Substitutions in a minibinder against molybdopterin synthase

The target is the catalytic subunit of molybdopterin synthase from Alphaproteobacteria: MIKLQVEDFDVSRELSVMLSGHKQVGGVCTFVGLVREYDSSEPLNSLTLEHYPEMTKKELIKIEKQAKEKWTLKDSLIIHRYGRLVPSDQIVFVATASAHRSDAFNSCEYIVDYLKTRAPFWKKEEYKSRVKWVEARSSDEDALNKWEEVAN

The starting design is a 94-residue helical minibinder: MTVSEFLKKLKKRVKNPIIKNRVKFFAYYFELDKNLSEEERIEMLEYVLKIFLKHEDDEDFFKKEAALFNKIIKDNPDAPPKEIFELYKKIIEQ

The two are predicted to dock like this:
């Protein structure tokens, strides 16, 4: 299940709803992404997430489908926020449920790794005196290497 | 040249992170179309890059461009990325 929304979400409630009626789930893996203030002398006022809504929807569907093809999942949930967020706000929730913990761990990490690079969000950081558009990180791109066949 | 190689070179060709990120996201979108060749995808990405560089300092353009692209996809839910892009081109070139 995929939810794209401005509104915050309740991790416990969402998890309870997802697991309701599942008697064959032996493991659940979750990831919660938060707005982080970097260790700098300049406090972050806000982080604004902009995106291509229809591209984002299609890309998240693809990522979830690929994870379900690689691992045996009983259920999965992806919630991603957009709009203006402040430090400590929740941004993203990923939950994967399976009979076995290895499938839950691997699929959750896979979804998070692809979401951080492939989902078409761009971030605007606002500080007291300036605005900064966030660049993609090479570490995020490098994390995908373990999920792809080496072509080089 | 592959799309992967194009994206690696994009980091050197473009300093503006808004443009780099948006062109990268078009590359991922075009990947959804199984009937596009590498050459076609690169041609389409070069077109996108050219338009974005032309309007690099125009924030209003990027808002309108994003809204246009989203509307075309929403109005054509079964159309492949190639068809969506051709519709986008026709409008953005006006």
């Amino acid at each position: 299940m995929i939810k794209l929304q401005v509104e915050d979400f309740d991790v416990s409630r969402e998890l309870s709803v997802m697991l309701s009626g599942h008697k064959q789930v032996g493991g659940v893996c979750t990831f919660v992404g938060l707005v982080r203030e970097y260790d700098s002398s300049e406090p972050l006022n806000s982080l604004t997430l902009e995106h291509y809504p229809e591209m984002t929807k299609k890309e998240l569907i693809k990522i979830e489908k690929q994870a379900k093809e690689k691992w045996t999942l009983k259920d999965s949930l992806i919630i991603h926020r957009y709009g203006r967020l402040v430090p400590s706000d929740q941004i993203v929730f990923v939950a994967t449920a399976s009979a076995h913990r290895s499938d839950a761990f691997n699929s959750c990490e896979y979804i998070v790794d692809y979401l951080k690079t492939r989902a078409p969000f761009w971030k605007k950081e606002e500080y007291k005196s300036r605005v900064k558009w966030v660049e993609a990180r090479s570490s995020d791109e490098d994390a995908l290497n373990k999920w792809e066949e080496v072509a080089n | 040249m592959t799309v992967s190689e194009f994206l690696k070179k994009l980091k050197k060709r473009v300093k503006n992170p808004i443009i780099k990120n948006r062109v990268k996201f078009f590359a991922y979108y075009f990947e959804l179309d199984k009937n596009l060749s590498e050459e076609e995808r690169i041609e389409m990405l070069e077109y996108v890059l050219k338009i974005f560089l032309k309007h690099e300092d125009d924030e209003d353009f990027f808002k309108k461009e994003a809204a246009l692209f989203n509307k075309i996809i929403k109005d054509n839910p079964d159309a492949p990325p190639k068809e969506i892009f051709e519709l986008y081109k026709k409008i953005i070139e006006q």

The binder's second helix lies along target Trp133, Trp122 and Met55, with salt bridges to target Glu135, Glu141, Lys62 and Arg118. Its fourth helix meets the stretch around target Tyr52 and Glu54. All structures and binding effects here are computed predictions, not measurements. Each candidate is compared with its parent, the best design so far, and substitutions always refer to the binder.

Binder Lys24 forms a salt bridge with target Glu141, and binder Glu31 pairs with target Lys62 and Arg118. Does Lys24Ser/Glu31Tyr make binding tighter, looser or the same?

Prediction: Looser. No reliable pose emerges, so the new contacts are unknown. Both substitutions remove a charge that complements the target, which may explain the loss.

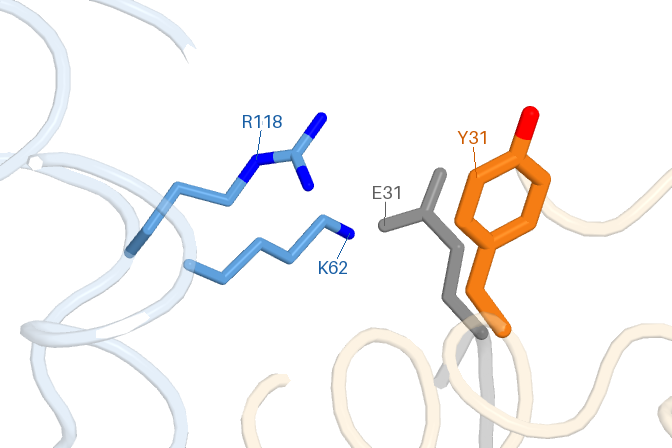
Glu31Tyr overlaid on the parent's pose near target Lys62 and Arg118, with the old side chain gray, the new one orange and target residues blue. The close-ups each come from a single predicted structure, whose polar contacts are dashed; some don't hold up in repeat predictions, and the text doesn't count them.

Would Lys24Glu alone, reversing the charge paired with target Glu141, make the binder better or worse?

Prediction: Worse. The pose is again uncertain, but an acid facing Glu141 would plausibly turn attraction into repulsion.

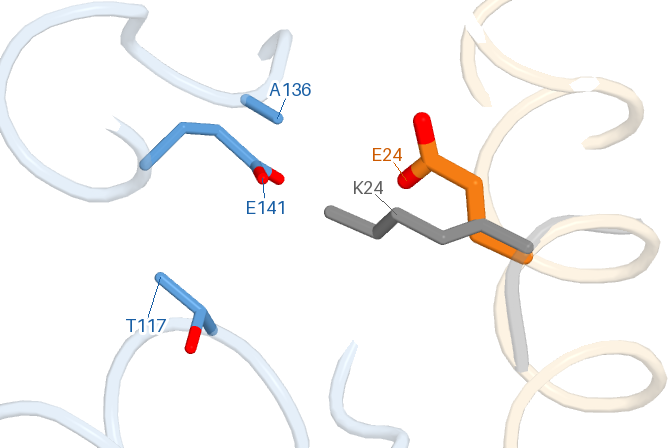
Lys24Glu overlaid on the parent's pose near target Thr117, Ala136 and Glu141.

Binder Pro17 rests against target Trp133 and Glu135, and binder Arg22 against target Tyr52 and Trp122. How does Pro17Val/Arg22Met affect the favourability of binding?

Prediction: It goes up. Both new residues keep the old partners. Binder Phe62 gains contact with target Trp122, while binder Glu65 loses its hydrogen bond and packing with target Tyr52. Methionine may suit this aromatic patch because it packs without burying a charge, though either substitution could be responsible. This candidate becomes the parent.

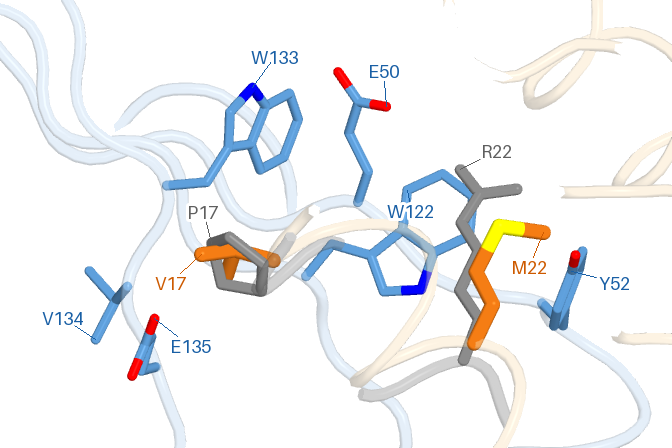
Pro17Val/Arg22Met with target Tyr52, Trp122, Trp133 and Glu135.

In the fourth helix, Ala66 touches target Tyr52, while Asn70 touches target Pro53 and Glu54 and hydrogen-bonds to the latter's backbone. Would ordering Ala66Val/Asn70Asp give a better binder?

Prediction: Yes, a better binder. Val66 stays against target Tyr52, which binder Ala67 and Asp70 now also reach, although Phe26 leaves it. Asp70 hydrogen-bonds to the backbone of both target Glu54 and Met55. A carboxylate suits the exposed amides at the start of a helix, and valine adds nonpolar surface, so both may help. The pair is carried forward.

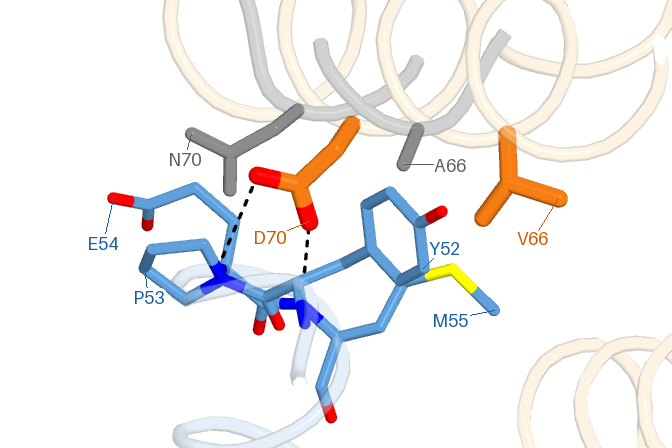
Ala66Val/Asn70Asp with target Tyr52, Pro53, Glu54 and Met55.

Binder Leu32 lies against target Lys58 and Lys62, while Ile42, in the third helix, has no lasting target contact. Does Leu32Gln/Ile42Val lose affinity?

Prediction: Yes, affinity is lost. Gln32 hydrogen-bonds to target Glu59 and still touches Lys62, but both it and binder Tyr29 lose contact with target Lys58. Val42 makes no steady contact, though its smaller size might loosen the binder's own packing.

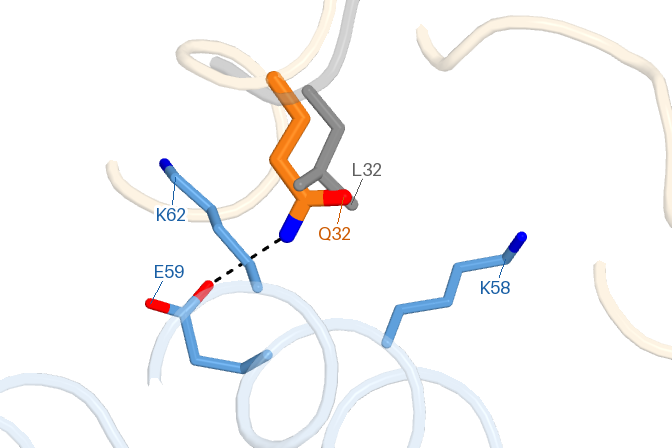
Leu32Gln with target Lys58, Glu59 and Lys62.

In the parent, first-helix Lys11 pairs with target Glu141, and Glu31 with target Lys62 and Arg118. What is the verdict on Lys11Met/Glu31Pro?

Prediction: Much looser binding. Neither new residue holds a target contact, although binder Tyr28 gains a hydrogen bond to target Glu141. Besides the lost salt bridges, proline may distort the second helix.

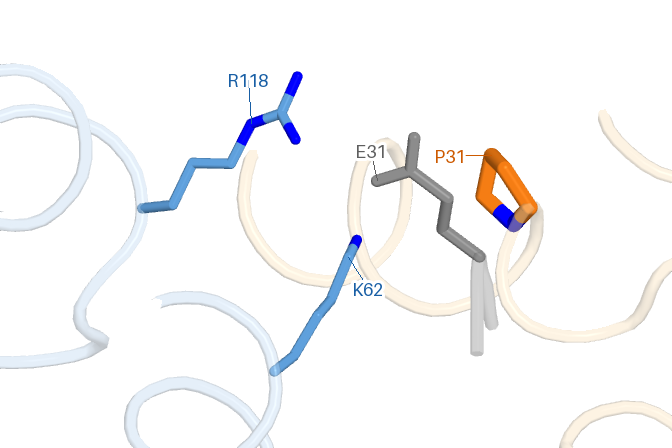
Glu31Pro with target Lys62 and Arg118.

Binder Tyr28 leans on target Arg118, near the salt bridges of Glu31. Would Tyr28Glu/Glu31Gln be better or worse?

Prediction: Far worse. Glu28 takes over the bridges to target Lys62 and Arg118 but sits close to target Glu59, while Gln31 only hydrogen-bonds to Lys62. Repulsion and the missing ring probably make the relocated acid a poor replacement.

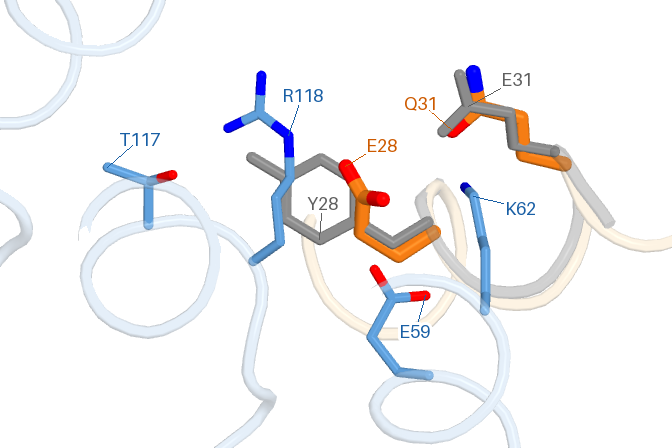
Tyr28Glu/Glu31Gln with target Glu59, Lys62 and Arg118.

Binder Tyr29 contacts target Lys58. How does Tyr29Leu affect the favourability of binding?

Prediction: It goes down. Leucine only grazes target Met55 and Lys58, suggesting that the ring's longer reach matters.

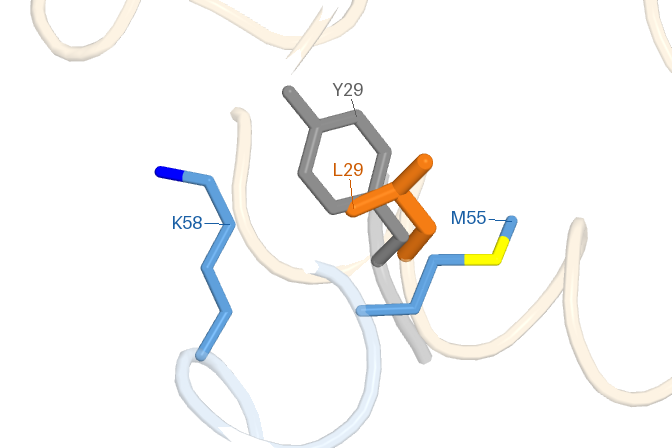
Tyr29Leu with target Met55 and Lys58.

Binder Phe25 covers target Pro120, Phe121 and Trp122, while Glu31 pairs with target Lys62 and Arg118. Would Phe25Ala/Glu31Met give a better binder?

Prediction: No, a roughly equivalent one, so the parent stays. Ala25 touches target Tyr52 and Pro120, and Met31 merely brushes target Lys62. Binder Phe26 gains packing against target Tyr52 and Met55, but binder Tyr29, Lys63 and Ala67 lose contacts. Repacking may compensate, though the contacts do not really explain this tolerance.

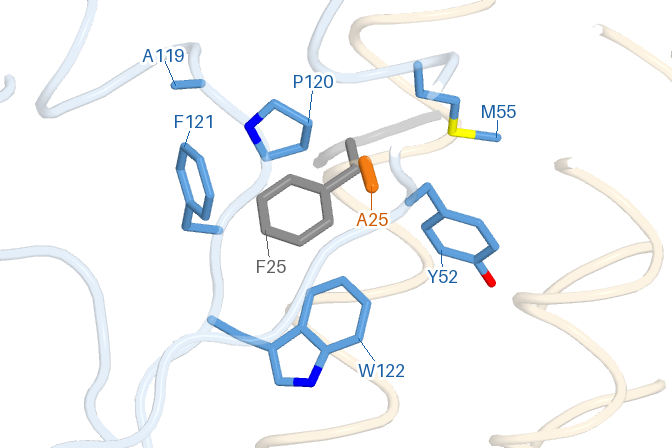
Phe25Ala with target Tyr52, Pro120, Phe121 and Trp122.

Binder Ile18 sits against target Trp122 and Trp133. Does Ile18Leu lose affinity?

Prediction: No, it gains affinity, and Leu18 is kept. It touches only target Trp133 here, so added contact is not the explanation. Leucine's greater preference for helices may contribute.

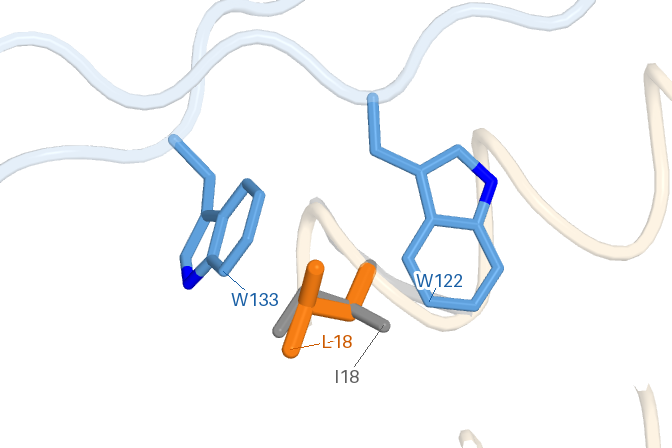
Ile18Leu with target Trp122 and Trp133.

Binder Glu31 bridges target Lys62 and Arg118, and binder Ala67 touches target Tyr52. Is binding with Glu31Leu/Ala67Val tighter, looser or the same?

Prediction: Much looser. Leu31 scarcely reaches target Lys62, Val67 has no steady contact, and binder Glu59 leaves target Trp133. The lost bridges probably hurt, but the Met31 candidate managed without them, so valine may share the blame.

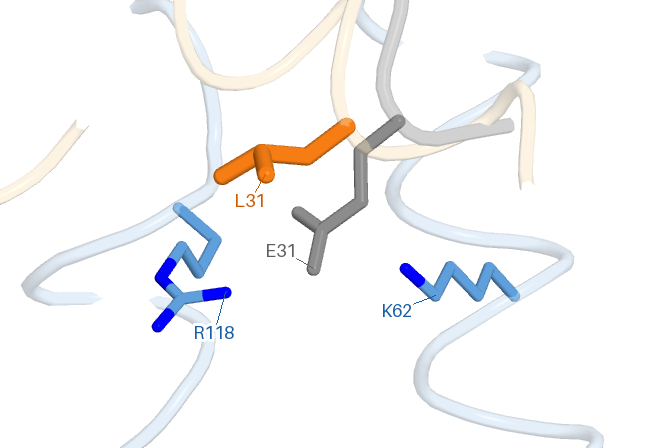
Glu31Leu with target Lys62 and Arg118.

Would Glu31Arg/Lys74Gln be better or worse, given that Glu31 faces target Lys62 and Arg118 and Lys74 rests on target Glu54?

Prediction: Far worse. Gln74 preserves its contact, while Arg31 brings positive charge close to both basic target residues. Repulsion is the likeliest cause, though Lys74's charge is also gone.

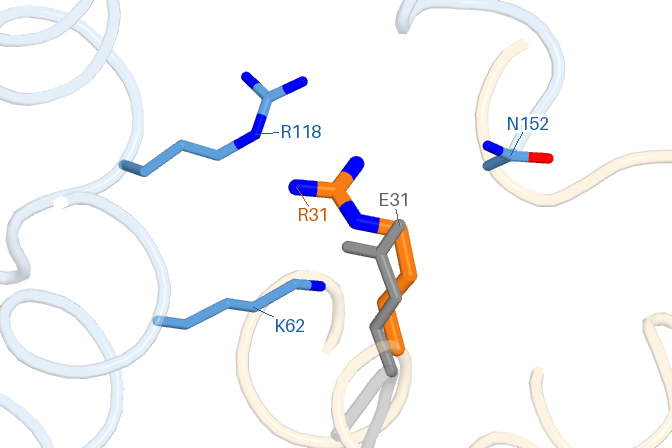
Glu31Arg with target Lys62 and Arg118.

Binder Leu32 touches target Lys58 and Lys62, while fourth-helix Phe61 makes no stable target contact. How does Leu32Gln/Phe61Lys affect the favourability of binding?

Prediction: It goes up, making this the new parent. Gln32 hydrogen-bonds to target Glu59 and this time retains both lysine contacts. Lys61 stays off the target, while binder Leu18 and Lys63 gain contact with target Trp122. Because Gln32 fared worse alongside Val42, the accompanying substitution or the changed background probably matters.

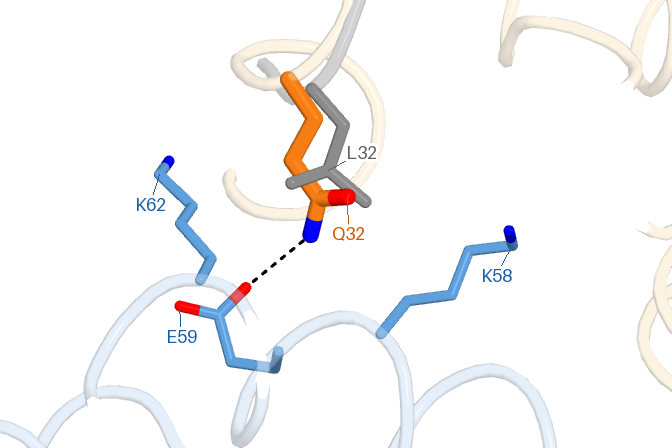
Leu32Gln with target Lys58, Glu59 and Lys62.

Binder Lys20 forms a salt bridge with target Glu135, and Ala79 lies in a loop without steady target contact. Would Lys20Arg/Ala79Lys give a better binder?

Prediction: No, about an equivalent one, and the parent stays. Arg20 keeps the bridge and Lys79 adds no contact, so either basic residue seems to serve at position 20.

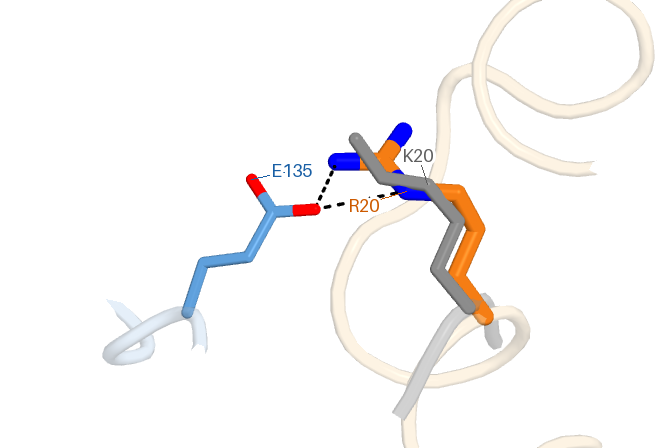
Lys20Arg with target Glu135.

Binder Tyr28 rests on target Arg118 and hydrogen-bonds to target Glu141, while binder Glu59 skims target Trp133. Does Tyr28Ile/Glu59Asp lose affinity?

Prediction: Yes, affinity is lost. Ile28 touches target Glu59 and Arg118 but cannot make the hydrogen bond, and Asp59 has no steady contact. Binder Lys24 gains a hydrogen bond to the backbone of target Thr117, but binder Glu31 loses its bridge to target Lys62. Tyrosine's ring and hydroxyl probably serve this spot better.

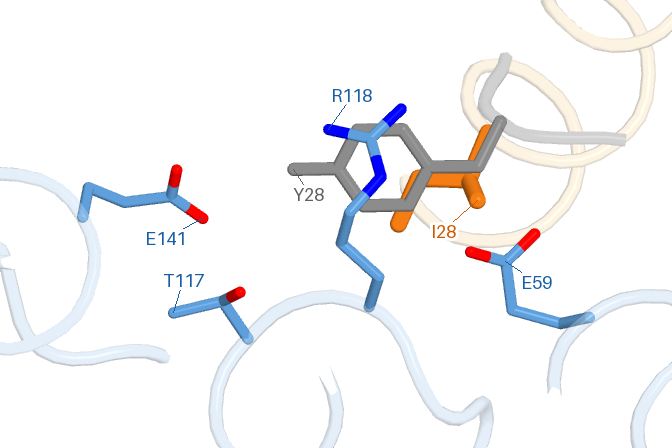
Tyr28Ile with target Glu59, Arg118 and Glu141.

The best design carries Pro17Val/Ile18Leu/Arg22Met/Leu32Gln/Phe61Lys/Ala66Val/Asn70Asp. It has a confidently modelled interface and is predicted to bind far better than the start: MTVSEFLKKLKKRVKNVLIKNMVKFFAYYFEQDKNLSEEERIEMLEYVLKIFLKHEDDEDKFKKEVALFDKIIKDNPDAPPKEIFELYKKIIEQ

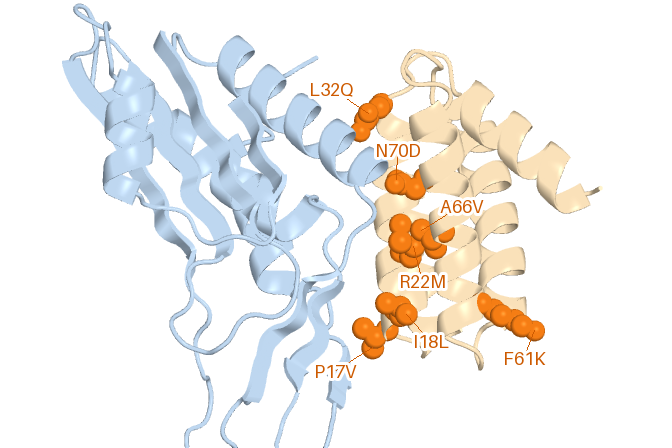
The final complex, with the target pale blue, the binder pale orange and side chains that differ from the start as orange spheres.

The predictions favor nonpolar side chains at binder positions 17, 18 and 22 against target Trp133 and Trp122, with leucine preferred to isoleucine at 18. Around target Tyr52 and the following helix, they favor Val66 together with Asp70, which accepts backbone hydrogen bonds. They also favor tyrosine at 29, near target Met55 and Lys58, and probably at 28, against target Arg118. The benefit of Gln32 depends on context, and Phe25 proved replaceable in one pairing.

The favored charges complement the target: lysine at 24 for Glu141, lysine or arginine at 20 for Glu135, and glutamate at 31 for Lys62 and Arg118. Glu31 was never replaced alone, but every candidate lacking it fared worse except Phe25Ala/Glu31Met. The predictions argue against reversing the charge at 24 or 31, placing an acid at 28 near target Glu59, and putting proline at 31.